Editing a nanobody against a cupin barrel protein

The target is a Cupin 2 conserved barrel domain-containing protein from Alphaproteobacteria.

Target sequence: MELLEIYADADGETHFRRTEIEMELHDFAPPSQPINISKETASTSSLFLSAPPGWDEDFHPTPRKQLAVVLGGKATISVSDGDVIDVEPGNFLLLNDQDSKGHLTQVQGSENATFLLVGWVD

Starting nanobody, numbered sequentially rather than by an antibody scheme: QVQLQESGGGSVQAGGSLRLSCVASGSGARIRNADWYRQAPGKQRELVAGILAGGRTRYGDFVKGRFTISRDNAKNTVYLQMDSLKPEDTAVYYCAAIIDLSPTRSRLYWGHGTQVTVSS

Structure prediction before any mutation:
Amino acid sequence: MELLEIYADADGETHFRRTEIEMELHDFAPPSQPINISKETASTSSLFLSAPPGWDEDFHPTPRKQLAVVLGGKATISVSDGDVIDVEPGNFLLLNDQDSKGHLTQVQGSENATFLLVGWVD
Amino acid sequence: QVQLQESGGGSVQAGGSLRLSCVASGSGARIRNADWYRQAPGKQRELVAGILAGGRTRYGDFVKGRFTISRDNAKNTVYLQMDSLKPEDTAVYYCAAIIDLSPTRSRLYWGHGTQVTVSS
């Protein structure tokens, strides 16, 4: 399973990178059969947000390291190195660009983009 | 090579008008979304106006109906019509656009900026 991440380099430029989420067969919920799960990651809090078109006016860094999961709508995400991705429901990414040039999130079309944000603990 | 080029800046008296243009060049390049930003000396960059591929527009609060963003997809160009200009509109104006380079690849480009100076 692939994890998309926004990270900042030493100069504060932001980039995308893709890493593998390692999955292992685990006896997670007996008596059910074993299932592939990832390593557990500690979290602080979670919240839902609903971003209207035009909400994000300029680049900003994440306020904290957090997983963002798209629940509805579509958005275009730009990083400071110029790379761009489009996201839609079921897509997710790790925001790890604190104290940097940040990223820009542009909601596509007329519908709000909705996200679940989960604080990530290292 | 993909480039964004602004033009139409200059000096104008308060109450006057200017029309800025932002042209994307490069084989196969097509503007998807485009925004105009401005930055005055000692101030943070701020959104002036934006336009999406489908034509939806947005404006910074300070615009108050004085500016109009538009696009001409056949010319790969985005315009900013600026009317009722005030001295506080003096800034460098930047075009930023998401450009589709192919059906599967897009990048954000910035122009070099064009100076707008509004005299009292």

All structures and outcomes here are computed predictions, with no experimental measurement behind them.

Trial 1. The starting design, as the first baseline, receives two CDR3 edits: S to L at position 106 and L to V at position 108. Computed binding goes down sharply. In the baseline, S106 rests against target V84, while L108 lies against target F59 and G82 and shares a backbone hydrogen bond with G82. The variant has no reliable binding pose, and the effects of the two edits cannot be separated.

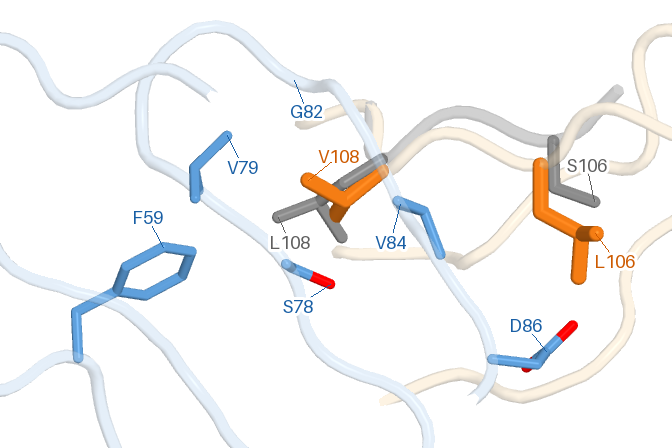
Binder edits S106L and L108V overlaid on the baseline pose, with old side chains in gray, new ones in orange and target residues, including F59, G82 and V84, in blue. Dashes in these pictures mark polar contacts in a single prediction; a bond that most other predictions lack is treated as absent in the text.

Trial 2. The edits are D to R at position 35 in CDR1, with I to P at 98 and S to R at 106 in CDR3. Computed binding goes down by a large margin. Baseline D35 hydrogen-bonds to target Q106, I98 sits against target T76 and V84, and S106 also meets V84. The variant cannot be placed with confidence. Charge reversal, a proline-constrained backbone and added bulk are all plausible causes.

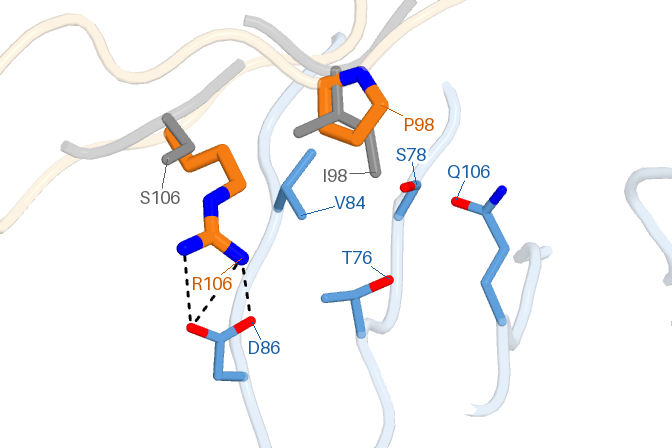
Binder edits I98P and S106R near target T76, V84 and D86.

Trial 3. A single CDR2 edit, G to D at position 54, makes computed binding go up. The glycine has no steady target contact, and the aspartate only grazes target G109. Nearby, however, binder R56 gains a hydrogen bond to the G109 backbone. The benefit may be indirect, since replacing a flexible glycine can steady a loop. This variant becomes the baseline.

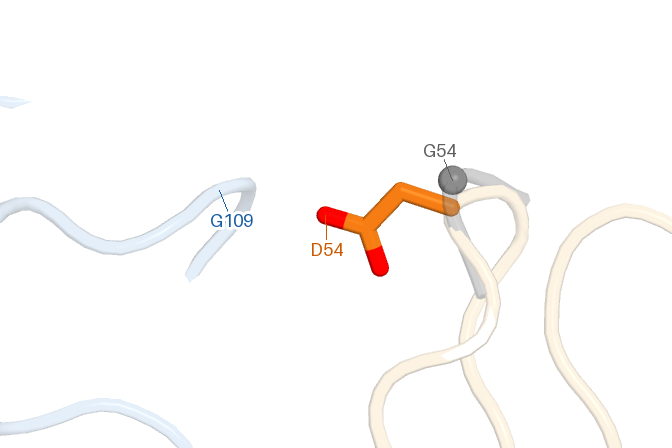
Binder edit G54D beside target G109.

Trial 4. With R to Y at position 105 and L to Y at position 108, both in CDR3, computed binding goes far down. Baseline R105 has no lasting contact with the target, whereas L108 touches target F59 and makes the backbone bond to G82. No dependable pose emerges, so the contacts cannot show which tyrosine is responsible. The baseline stays.

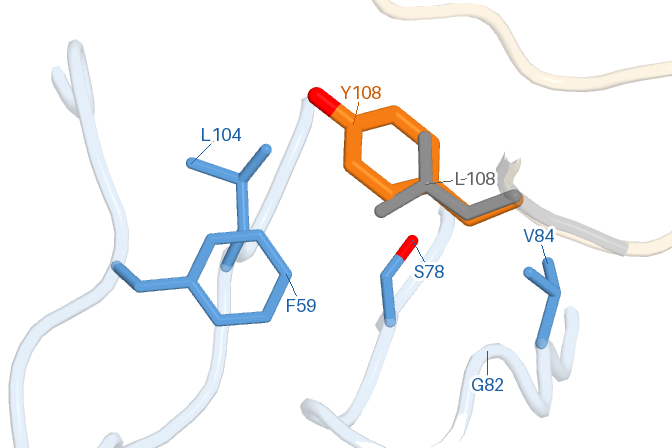
Binder edit L108Y overlaid on the baseline pose, near target F59, G82 and L104.

Trial 5. This trial combines R to P at position 32 in CDR1, L to V at 52 and L to M at 108. Computed binding goes down steeply, leaving the pose uncertain. Baseline R32 hydrogen-bonds to target T76 and forms a salt bridge with target D86, L52 brushes target V107, and L108 meets target F59 and G82. Proline can supply neither of the arginine's interactions, which makes it a suspect, although the other edits may contribute.

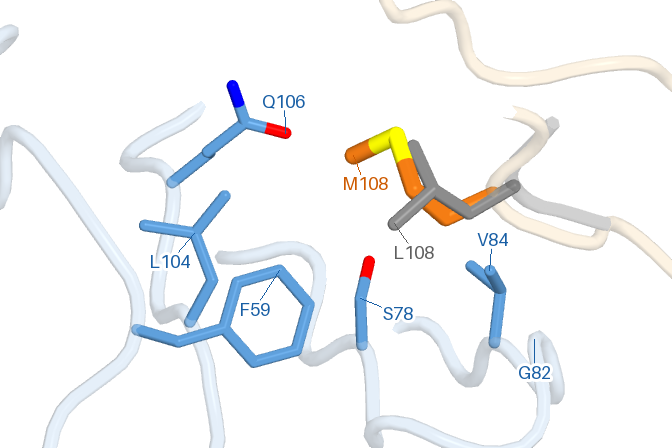
Binder edit L108M overlaid on the baseline pose, near target F59, G82 and L104.

Trial 6. CDR2 takes L to F at position 52 and R to Y at position 56, and computed binding goes up. Where L52 only skims target V107, F52 lies against target Q106. Binder Y56 gives up the arginine's contacts with target G109 and S110, instead resting on target P53 and hydrogen-bonding to its backbone. Aromatic rings suit proline and glutamine surfaces, which may explain the gain, though neither edit is isolated. Both enter the baseline.

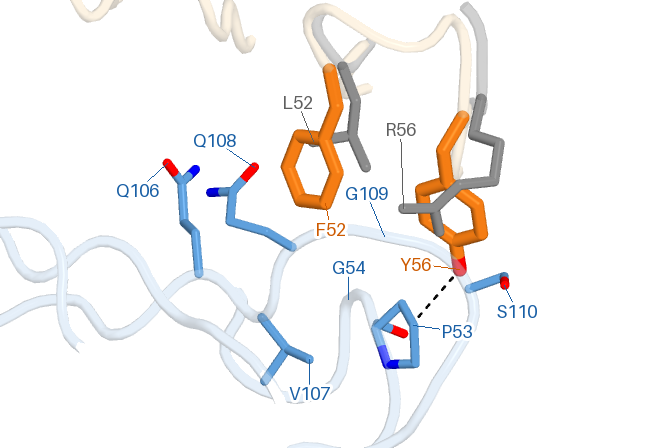
Binder edits L52F and R56Y near target P53, Q106, V107 and G109.

Trial 7. The edits are F to T at position 52, Y to N at 56 and I to L at 98. Computed binding goes down heavily, and no trustworthy pose remains. The smaller polar residues replace the rings that cover target Q106 and P53. Leucine keeps the size of isoleucine but moves the side-chain branch, changing the shape offered to target T76 and V84. Any of these changes could matter.

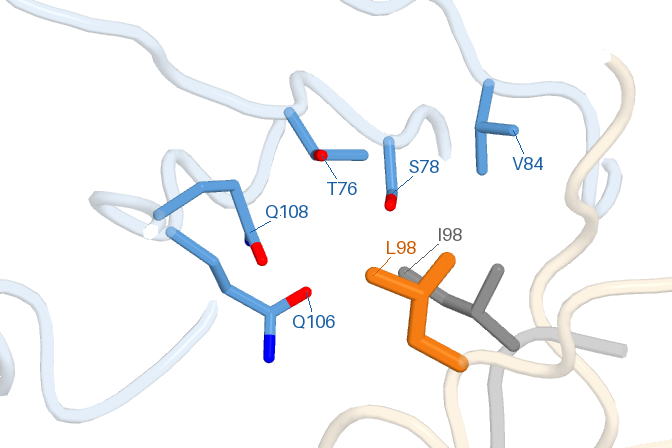
Binder edit I98L near target T76, S78 and V84.

Trial 8. After R to N at position 58 in CDR2, computed binding goes down. Like the arginine, N58 touches target G54, and the losses appear elsewhere. Binder N33 loses its hydrogen bond to target Q106, F52 leaves that same residue, and L108 no longer nestles against target G82. The long arginine may therefore help set how the whole nanobody sits. It is retained.

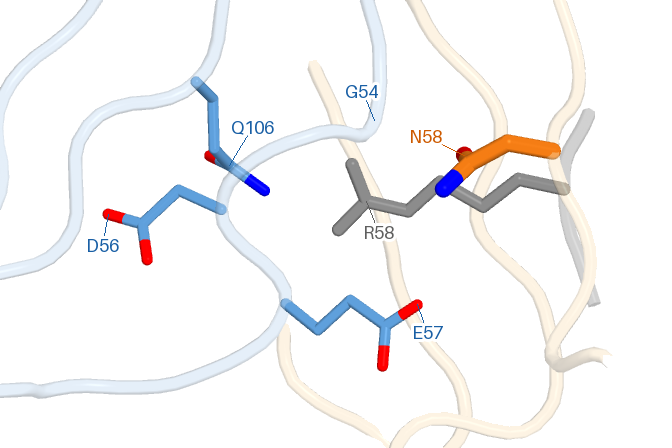
Binder edit R58N near target G54, D56 and E57.

Trial 9. With F to I at position 52, Y to H at 56 and L to F at 108, computed binding is about unchanged. Binder F108 keeps the leucine's contacts and also reaches target S78 and L104. Binder W110 gains contact with target F59, and R58 bonds to the backbone of target G54 and D56. Against this, I52 moves from target Q106 to G109, H56 trades target P53 for a faint touch on S110, and N33 loses its bond to Q106. Gains and losses appear to cancel, and the baseline stays.

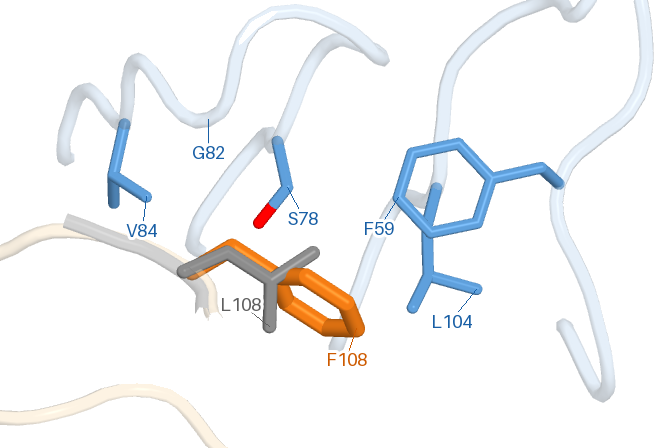
Binder edit L108F among target F59, S78, G82 and L104.

Trial 10. The only edit is I to M at position 98. Computed binding goes down drastically. Baseline I98 fits against target T76 and V84, but the methionine variant finds no convincing pose. Both side chains are hydrophobic, so shape is the likely issue: this site seems to prefer a compact residue branched next to the backbone over a long, flexible one.

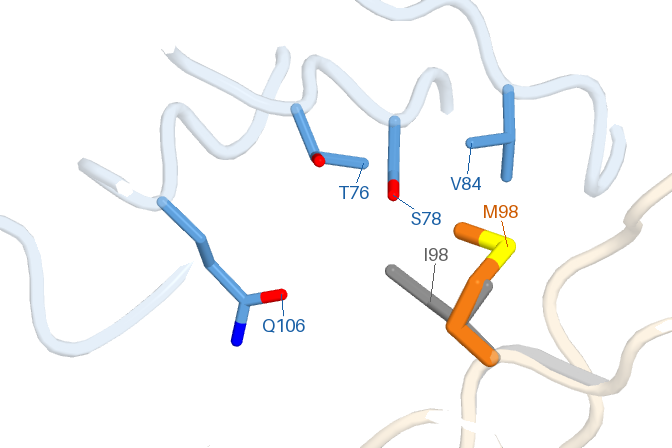
Binder edit I98M overlaid on the baseline pose, near target T76 and V84.

Trial 11. CDR2 receives F to L at position 52, Y to V at 56 and R to L at 58. Computed binding goes down. Binder L52 shifts from target Q106 to Q108 and G109, while V56 loses target P53 and only brushes G109. Binder L58 still touches target G54, yet N33 loses its bond to target Q106 and L108 its snug contact with target G82. These losses echo trial 8, consistent with a role for R58, though the other edits may share the cost.

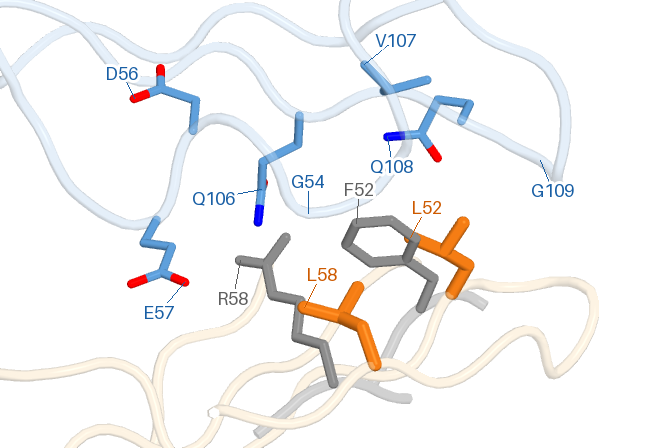
Binder edits F52L and R58L near target G54, Q106, Q108 and G109.

Trial 12. The edits are F to I at position 52, Y to W at 56 and L to F at 108. Computed binding holds roughly level. As in trial 9, F108 extends to target S78 and L104, W110 meets target F59, and I52 moves to target G109. Binder R58 gains a bond to the backbone of target G54, but R32 and N33 lose theirs to target T76 and Q106. Binder W56 makes no steady contact, suggesting that a ring alone does not reproduce tyrosine's hold on target P53. None of these edits is kept.

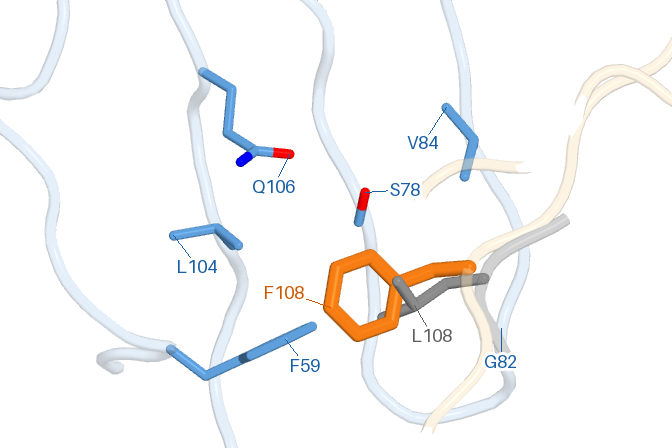
Binder edit L108F among target F59, S78, L104 and Q106.

Trial 13. This trial combines A to G at position 53, I to V at 98 and L to H at 108. Computed binding goes up. Binder V98 preserves the contacts with target T76 and V84. Binder H108 keeps the backbone bond to target G82 and lies against F59 and now S78, a mixed aromatic and polar surface that may suit histidine. Position 53 has no steady contact before or after, but its neighbours gain: F52 reaches target G54, and D54 bonds to the backbone of target G109. Binder N33 also settles against target Q106. No single edit can be credited, and all three join the baseline.

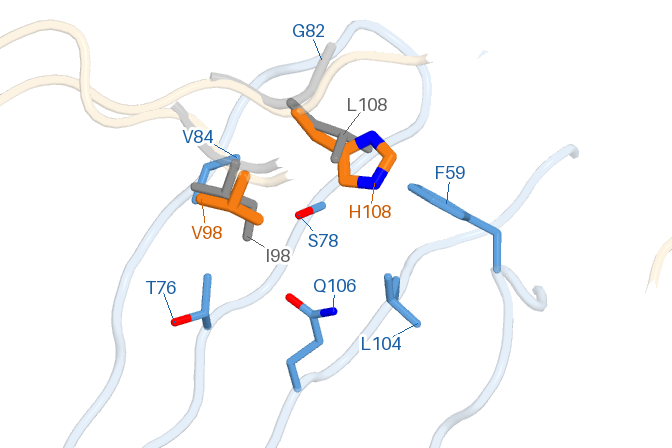
Binder edits I98V and L108H near target F59, T76, S78 and V84.

Trial 14. On changing R to Y at position 32 and V to D at position 98, computed binding goes far down. The variant has no credible pose. Tyrosine cannot replace the salt bridge from binder R32 to target D86, and aspartate puts a charge where V98 meets target T76 and V84. Either could be costly on this acidic target.

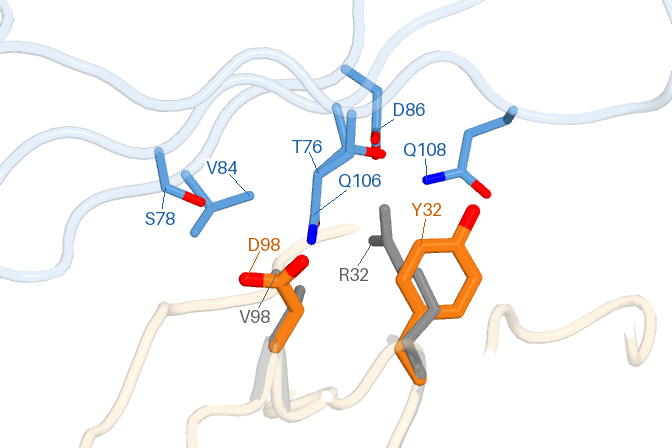
Binder edits R32Y and V98D overlaid on the baseline pose, near target T76, V84 and D86.

Trial 15. The edits are N to D at position 33, F to V at 52 and R to K at 107. Computed binding goes down. Binder D33 and V52 both leave target Q106 for Q108, and D54 loses its bond to target G109. Binder K107 keeps the contact with target G82 and the salt bridge to D83, but drops the bond to the D81 backbone. New contacts from binder Y56 and R58 to target G54 apparently do not compensate.

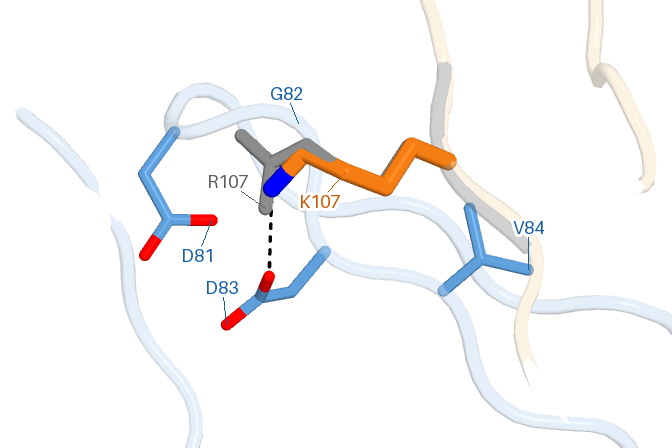
Binder edit R107K near target D81, G82 and D83.

Trial 16. Computed binding goes down with a lone CDR1 edit, N to W at position 33. The asparagine touches and hydrogen-bonds to target Q106, whereas the tryptophan leans on target T76 and Q108. Binder F52, D54 and V98 lose contacts with target Q106, G109 and V84, respectively, although R58 gains backbone bonds to target G54 and D56. The bulky ring probably displaces the surrounding interface.

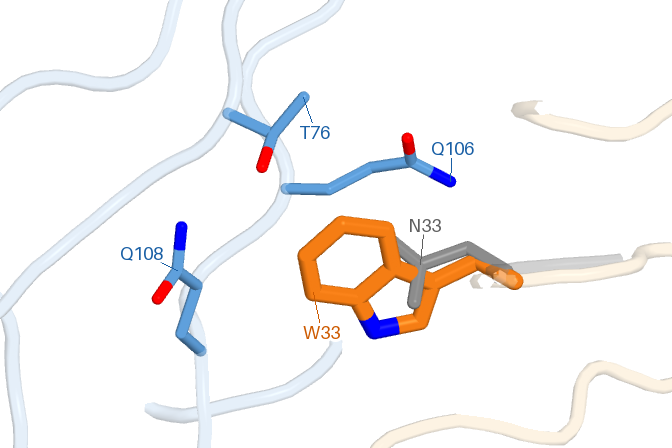
Binder edit N33W near target T76, Q106 and Q108.

Trial 17. With D to H at position 35 and S to G at position 106, computed binding goes down. Binder H35 keeps the hydrogen bond to target Q106 and presses against it, perhaps crowding out N33 and F52, which lose their close fit there. Binder G106 retains only a faint contact with target V84, and D54 loses its bond to target G109. Binder R58 gains a bond to target G54 and a salt bridge with E57, evidently too little to offset these losses.

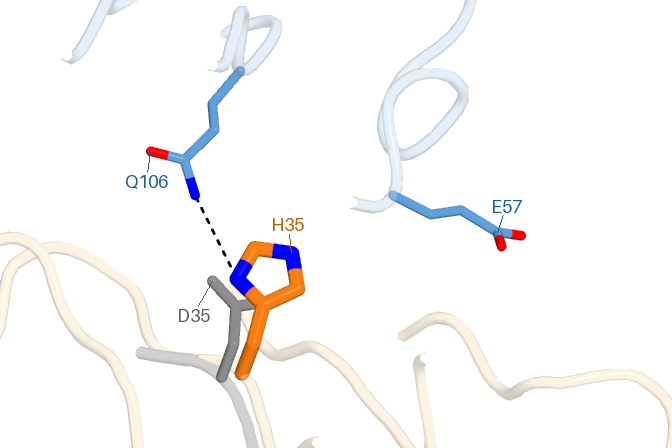
Binder edit D35H near target E57 and Q106.

Trial 18. The edits D to S at position 54 and R to K at position 107 leave computed binding essentially unchanged. Binder S54 rests on target G109 in place of hydrogen-bonding to it, and K107 again keeps the salt bridge to target D83 while losing the bond to D81. Binder Y56 gains contact with target G54, and R58 bonds to the backbone of target G54 and D56. Lysine seems tolerable, which points toward positions 33 and 52 for the decline in trial 15. The baseline stays.

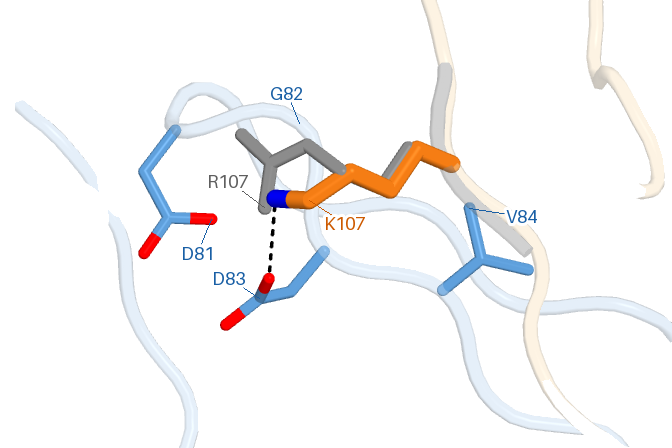
Binder edit R107K beside target D81, G82, D83 and V84.

The best design overall comes from trial 13, with a confidently modelled interface and computed binding far above that of the start. It carries L to F at position 52, A to G at 53, G to D at 54, R to Y at 56, I to V at 98 and L to H at 108.

Final sequence: QVQLQESGGGSVQAGGSLRLSCVASGSGARIRNADWYRQAPGKQRELVAGIFGDGYTRYGDFVKGRFTISRDNAKNTVYLQMDSLKPEDTAVYYCAAVIDLSPTRSRHYWGHGTQVTVSS

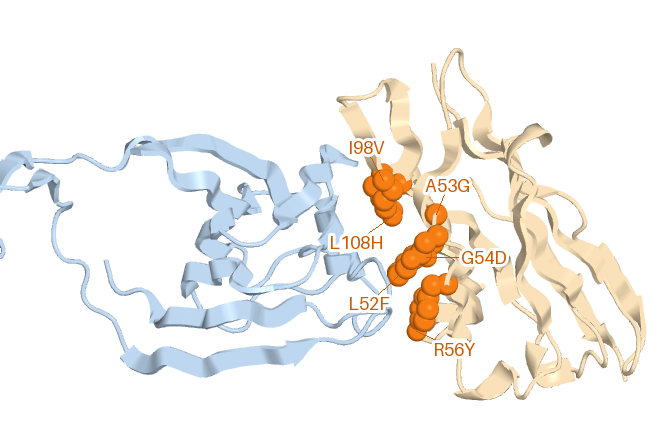
The final complex, with the target in pale blue, the binder in pale orange and side chains that differ from the start as orange spheres.

The predictions favor a binder that meets this target's acidic residues with positive charge: R32 against target D86, R or K at 107 against target D83, and framework R45 against target D58. Framework Y37 and L47, which like R45 are never edited, cover target E57 and D58. Target Q106 is best served by the small polar N33 and D35 together with the ring of F52. Elsewhere in CDR2, the favored residues are D or S at 54 near target G109, Y at 56 against target P53 and R at 58 beside target G54.

In CDR3, the predictions favor V or I at 98 against target T76 and V84, with S106 alongside. Position 108 makes a backbone bond to target G82 and accommodates H, L or F against target F59. The clearest things to avoid, each lowering computed binding alone, are M at 98, W at 33 and N at 58. Replacing R32, or putting P, L or D at 98, also accompanies large predicted losses, though only in combination with other edits.